Mutating a minibinder against a bacterial TetR family transcription regulator

The target, a bacterial TetR family transcription regulator, has the sequence: MSEKKREIISAAAELIHTKGYEATKLSDIMQASDIGKGQFYHYFSSKRELGLTIVDYYAEMWDRELIQGVFHSSFSAEKKMENMLEWAVNYHVSTQALSGCPFGNLAIEMSEHDEEFRLKINNLIDQWINHLADVMKDLRGEDQALQHARVVVAQIEGGILLMKNYQDISILKDIIAMIRLNYLDKGE

The starting minibinder has the sequence: MTLKEFMLELIKEKRGEKFVPAFDAYLDFVERSGISLEEFVRSDGIPVMLGPKVFKKAMKFIK

Here is the predicted structure of the unmutated complex.
Amino acid sequence: MSEKKREIISAAAELIHTKGYEATKLSDIMQASDIGKGQFYHYFSSKRELGLTIVDYYAEMWDRELIQGVFHSSFSAEKKMENMLEWAVNYHVSTQALSGCPFGNLAIEMSEHDEEFRLKINNLIDQWINHLADVMKDLRGEDQALQHARVVVAQIEGGILLMKNYQDISILKDIIAMIRLNYLDKGE
Amino acid sequence: MTLKEFMLELIKEKRGEKFVPAFDAYLDFVERSGISLEEFVRSDGIPVMLGPKVFKKAMKFIK
């Protein structure tokens, strides 16, 4: 992939993450990338194609770092849970900071109105939930493992939403600490 | 100056000192998974992670 195409993706992703998909105009992307219409259309047929490509890039990062790096590791279930929680805090704090989860933001904005966005976002969330459910089976047994995984993912995404809404990193950290206590602290 | 130190300075400049510890820990996580930071910066997903200004400066540093 060309360096210019990567720059266009990067500029658009930052704008979409901070101001939303619909509010981001093609002209904003072209200005941020220092390109004209001809250059944009050389790489992408539309803003929508670019938006879907951005979702794919986020999904690729999450697959590499979370699915492969944590869930498919040889670590114990306890260590997988700890690493997933560490990743969730550090990834979301270190990306565009208090702009929220890029998938959570797009899910709220796009999933009712655009089936292709909805299906791509759902596929990633399902992978997260299903792999975490396997960890939950090892931590707590088969009973309600999927339900526990869904609750934890919802708590993390809700924590990121609250972090964004209050502009306060400590809210996410507090929520993650409570998840750790519920699933990793056996009470010695 | 190492690539990691350079990237930490870029995030400090762009987002502020309070975000540096999380980014430091995140880069450590990346390296523990067996990927060098140069490979990380060159990967296809990184443009969406770093944002355009940090991405361009990091790419220039490794060239």

Every structure and binding outcome described here is a computational prediction, not a measurement.

Round 1. The starting binder, the first template, receives F to N at position 19, R to F at 42 and F to I at 55. F19 packs against target A97 and I169, while R42's backbone and F55's ring meet target R6. After these mutations, predicted affinity is far lower. No reliable pose emerges; losing two aromatic contacts may contribute.

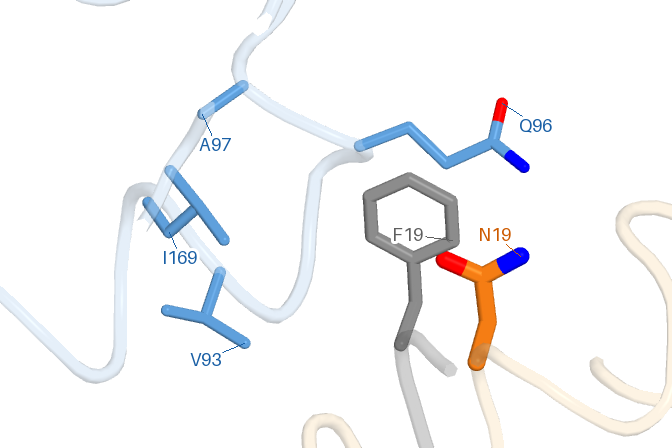
F to N at 19 near target V93, A97 and I169, with the old side chain gray, the new one orange and target residues blue. Dashes in these pictures mark polar contacts in a single prediction; a bond that most other predictions lack is treated as absent in the text.

Round 2. The mutations are F to Y at position 19, F to H at 29 and D to N at 44. F19 lies against target A97 and I169, F29 against target E65, V70 and W87, and D44 pairs with target R6 but sits near the like-charged target E60. This variant is predicted to engage the target far more strongly and becomes the template. Y19 packs on target V93, while H29 keeps the W87 contact and hydrogen-bonds to target E65's backbone. N44 hydrogen-bonds to target E60, plausibly relieving repulsion. Binder V48 gains a backbone hydrogen bond to target Y58, and binder R32 loses its salt bridge to target E86. No single mutation can be credited.

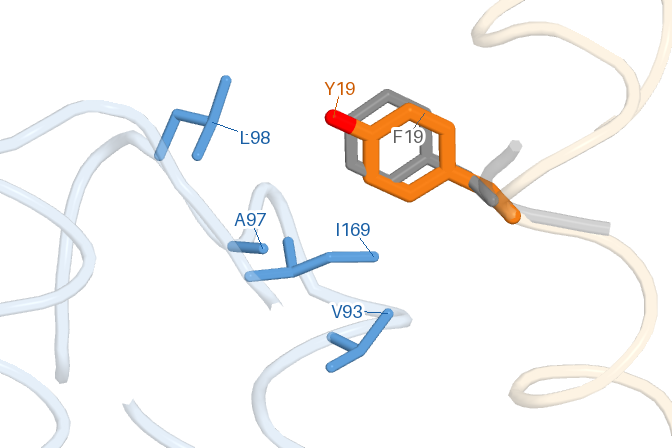
F to Y at 19 near target V93, A97 and I169.

Round 3. R to Y at position 15 replaces an arginine that hydrogen-bonds to target S94's backbone and rests against target T95 and Q96. The binder bearing it sticks far worse than the template in the model. It has no dependable pose, perhaps because a rigid ring cannot reproduce arginine's flexible reach to the backbone.

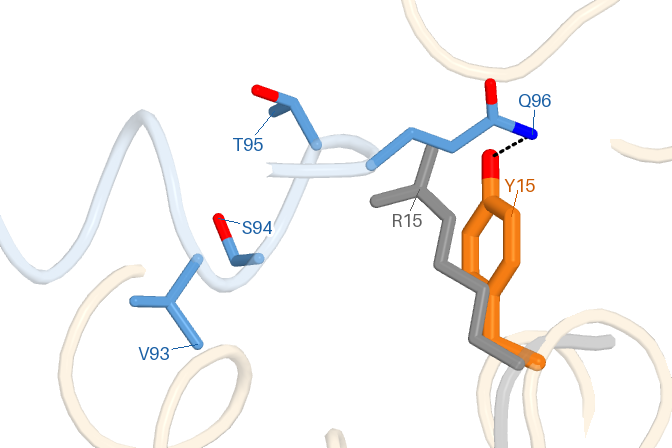
R to Y at 15 near target S94, T95 and Q96.

Round 4. This round combines Y to R at position 19, N to W at 44 and M to Y at 59. Y19 contacts target V93, N44 meets target Y57 and E60, and M59 grazes target E3 and R6. With these changes, computed affinity falls sharply. The pose is uncertain; tryptophan may crowd the loop, although any of the mutations could be responsible.

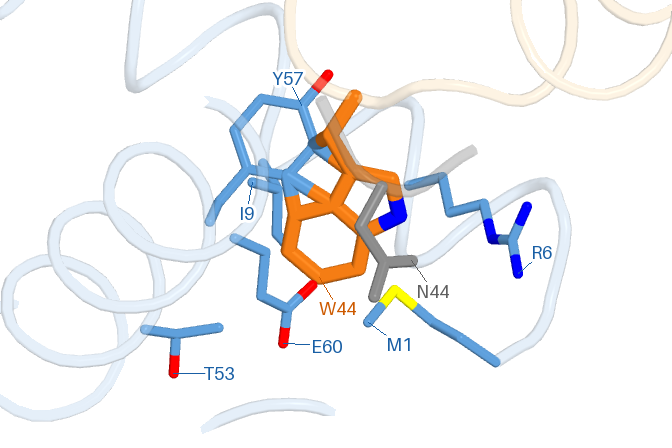
N to W at 44 near target R6, Y57 and E60.

Round 5. The mutations are R to L at position 15, G to Q at 51 and F to Y at 55. R15 bonds to target S94's backbone, G51's backbone bonds to target S10, and F55 covers target R6 and E7. The variant is predicted to engage far less strongly than the template. It is not placed reliably. Leucine's side chain cannot hydrogen-bond, and glutamine may not suit a loop position that held glycine.

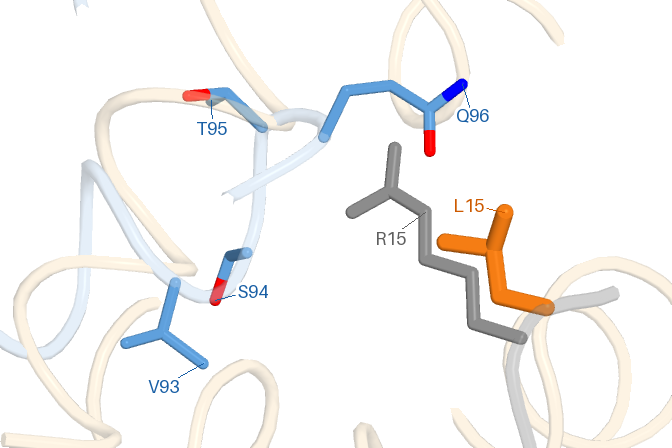
R to L at 15, overlaid on the earlier pose, near target S94, T95 and Q96.

Round 6. Y to T at position 26 replaces a tyrosine that hydrogen-bonds to target E65 and packs against it and target N90 and Y91. The resulting binder is expected to stick far worse than the template. No trustworthy pose remains, probably because threonine is too short to supply either the ring's packing or its distant hydroxyl.

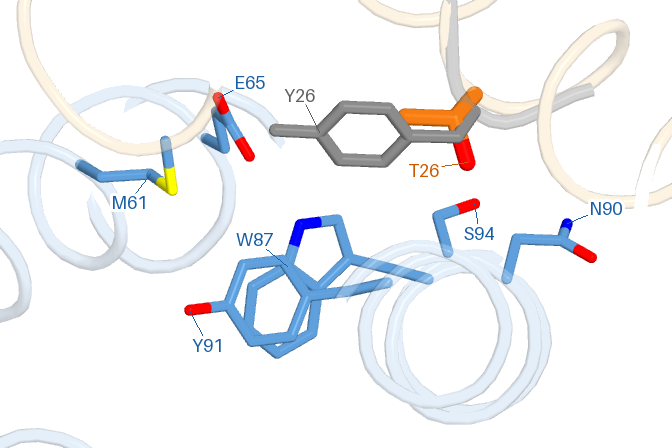
Y to T at 26, overlaid on the earlier pose, near target E65, N90 and Y91.

Round 7. I to E at position 46 alters a residue that only brushes target R6. After this mutation, modelled affinity is much lower. The pose is unresolved. Glutamate might seem a natural partner for arginine, and the contacts do not explain the loss.

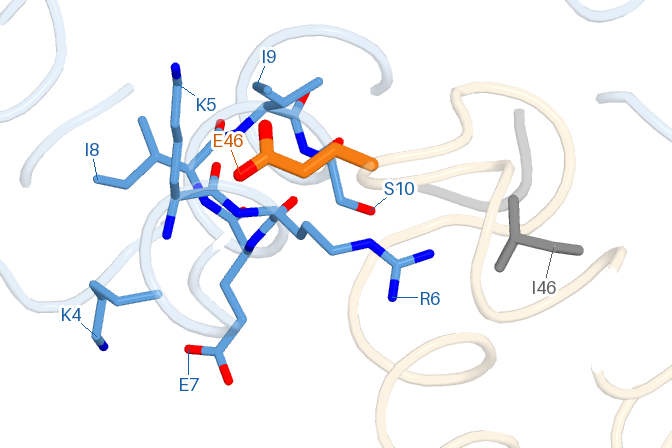
I to E at 46, overlaid on the earlier pose, near target R6 and E7.

Round 8. H to F at position 29 restores the starting residue, replacing a histidine that bonds to target E65's backbone and packs on target W87. This variant is predicted to engage much less strongly than the template, and it lacks a credible pose. Phenylalanine offers a ring but no hydrogen bond, suggesting that histidine's polar nitrogen matters, at least alongside binder Y19 and N44.

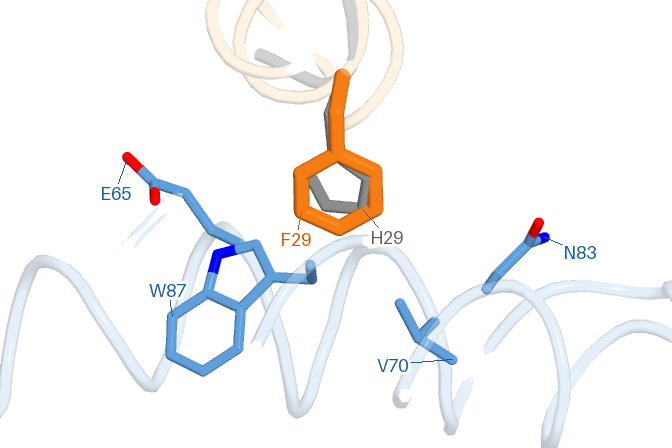
H to F at 29, overlaid on the earlier pose, near target E65 and W87.

Round 9. N to K at position 44 accompanies M to Y at 49. N44 meets target Y57 and E60, and M49 nestles against target M61, S94 and T95. The binder bearing both is computed to stick far worse than the template. Its placement is uncertain. Both replacements may fit poorly, despite lysine's potential attraction to target E60.

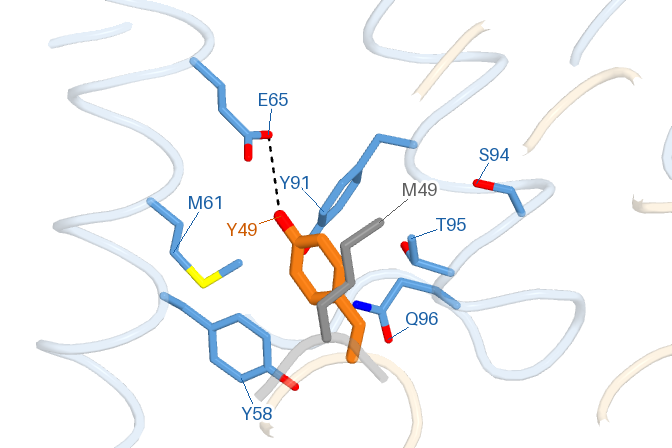
M to Y at 49 near target M61, Y91, S94 and T95.

Round 10. K to R at position 63 changes the terminal lysine, which forms a salt bridge with target E3. After the substitution, predicted affinity drops steeply. No reliable pose is found, and since the charge is preserved, the contacts offer no explanation.

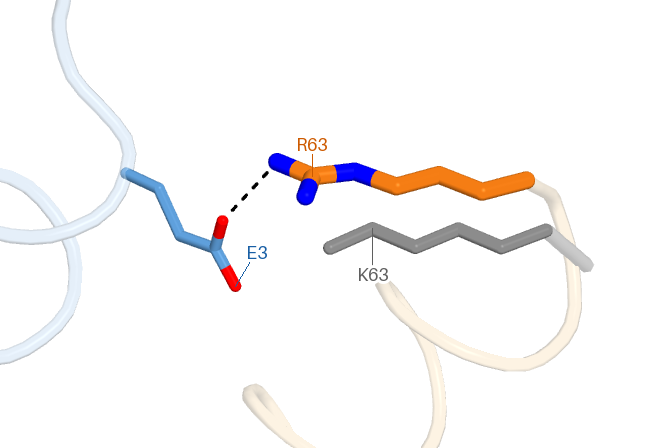
K to R at 63 near target E3.

Round 11. The mutations are Y to L at position 26, R to N at 42 and K to R at 56. Y26 contacts target E65, N90 and Y91, R42's backbone bonds to target R6, and K56 rests on target E7. The variant engages far less strongly than the template in the prediction. N42 keeps the backbone bond and R56 gains a salt bridge to target E7, but L26 retains only target Y91. At target R64, binder S43 gains a hydrogen bond while binder I35 loses contact. Given round 6, losing tyrosine is the likeliest cause.

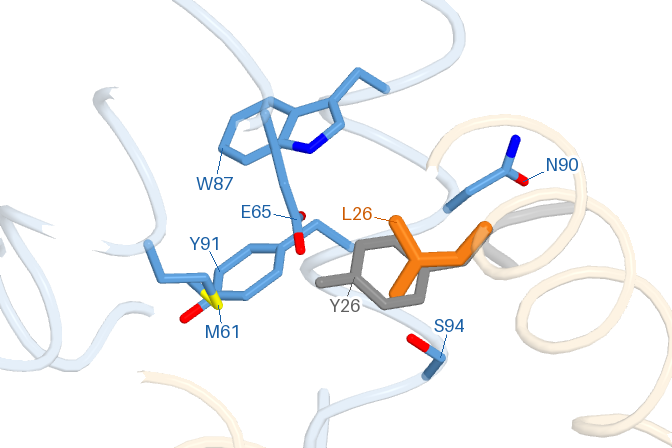
Y to L at 26 near target E65, N90 and Y91.

Round 12. S to A at position 33 is paired with I to S at 46. S33 lightly touches target R64, E65 and G69, and I46 skims target R6. The binder bearing these is predicted to stick better and becomes the template. A33 remains peripheral, whereas S46 hydrogen-bonds to target R6. That bond may help, as may alanine's preference for helices; the effects are not separated.

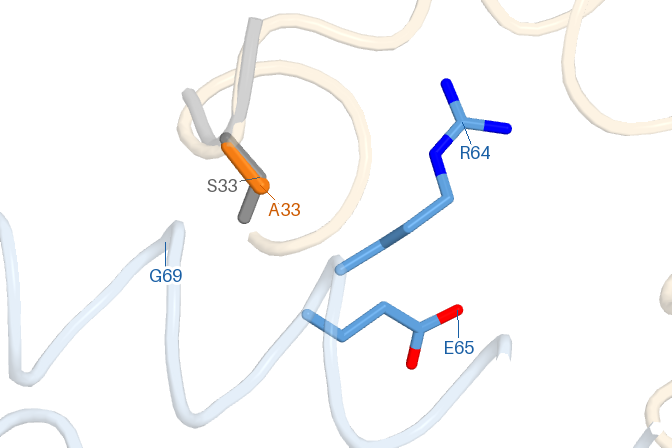
S to A at 33 near target R64, E65 and G69.

Round 13. This round introduces I to Q at position 11, R to Y at 15 and G to S at 45. I11 grazes target S94, R15 bonds to the backbone of target S94 and T95, and G45 lies near target Y57 and M61. Afterwards, computed affinity is far lower. There is no dependable pose, and round 3 suggests that the tyrosine alone could account for this.

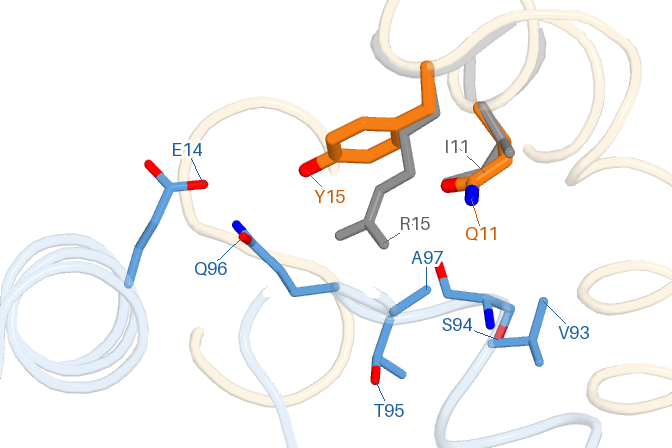
R to Y at 15 and I to Q at 11, overlaid on the earlier pose, near target S94, T95 and Q96.

Round 14. R to Y at position 15 now accompanies M to I at 59. R15 holds the backbone of target S94 and T95, while M59 has only slight contact with target E3 and R6. The variant is expected to engage far less strongly than the template. Its pose is unresolved, again implicating the loss of arginine and leaving isoleucine's effect unknown.

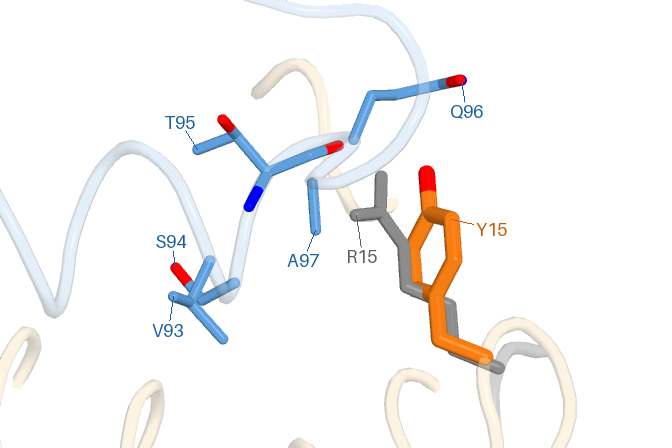
R to Y at 15, overlaid on the earlier pose, near target S94, T95 and Q96.

Round 15. The mutations are F to E at position 40 and K to A at 63. F40 packs on target M61, and K63 pairs with target E3. The binder carrying both is modelled to stick far worse than the template. No convincing pose forms, possibly because a charge replaces a hydrophobic contact while a salt bridge also disappears.

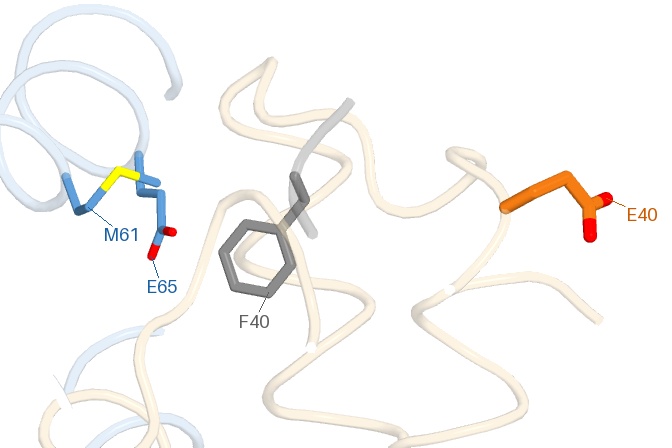
F to E at 40, overlaid on the earlier pose, near target M61 and E65.

Round 16. K to E at position 53 reverses the charge of a helical residue with no steady target contact. After this mutation, predicted affinity is higher, and the variant becomes the template. E53 makes no steady contact either, and binder R15 stops packing on target Q96, so the contacts leave the gain unexplained.

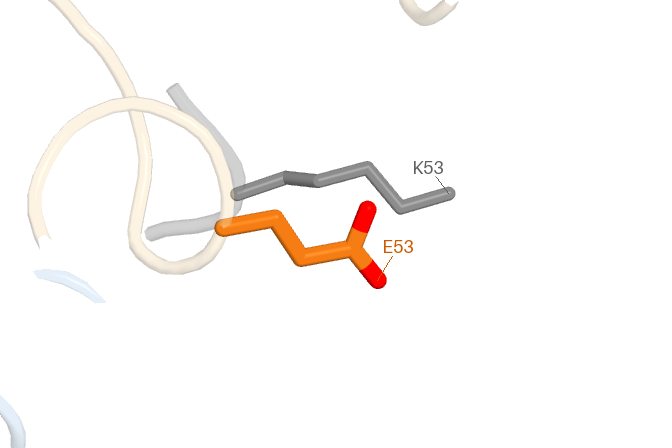
K to E at 53, with no target residue close enough to be drawn.

Round 17. The mutations are R to Q at position 15, Y to A at 26 and V to I at 41. R15 bonds to target S94's backbone, Y26 contacts target E65, W87, N90 and Y91, and V41's backbone bonds to target R6. The variant is predicted to engage far less strongly than the template. I41 preserves the backbone bond, but Q15 and A26 hardly reach the target. Binder Y19, E39 and M49 lose contacts, while binder A33, N44 and P47 gain some. Shortening the side chains at 15 and 26 probably outweighs those gains.

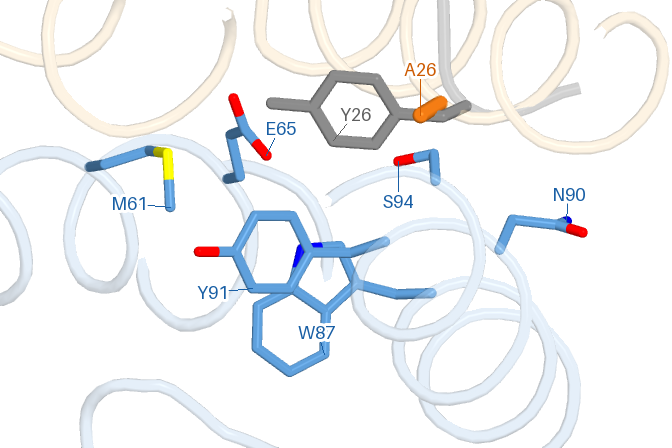
Y to A at 26 near target E65, W87, N90 and Y91.

The best design is the round 16 template, which carries Y19, H29, A33, N44, S46 and E53. It has a confidently modelled interface and is predicted to bind far better than the starting binder.

Its sequence is: MTLKEFMLELIKEKRGEKYVPAFDAYLDHVERAGISLEEFVRSNGSPVMLGPEVFKKAMKFIK

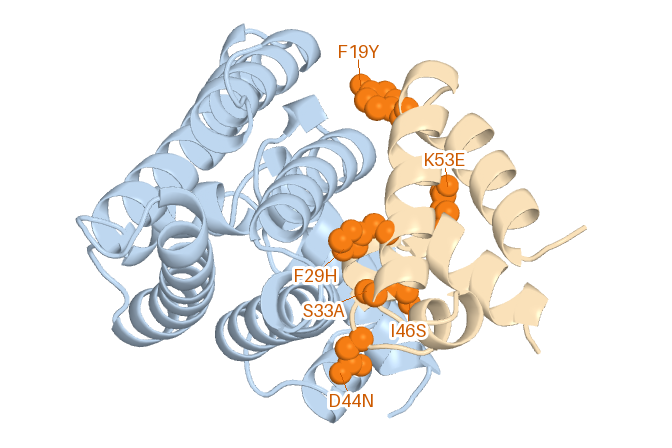
The final complex, with the target pale blue, the binder pale orange and side chains that differ from the start as orange spheres.

Against this target, the predictions favor three binder side chains that combine reach or packing with hydrogen bonding: R15 at target S94's backbone, Y26 across target E65, W87, N90 and Y91, and H29 at target E65 and W87. They also favor keeping K63 opposite target E3. With less certainty, since these arrived alongside other mutations, they favor tyrosine at 19, alanine at 33 and small, neutral polar residues at 44 and 46, near target E60 and R6. Glutamate is preferred to lysine at 53, away from the interface.

Further support in the models comes from backbone bonds between binder positions 41 to 43 and target R6, and between binder P47 and G51 and target S10, together with packing by binder V48, M49, P52 and F55. The predictions argue against tyrosine at 15, shorter residues at 26, phenylalanine at 29, glutamate at 46 and even the conservative arginine at 63.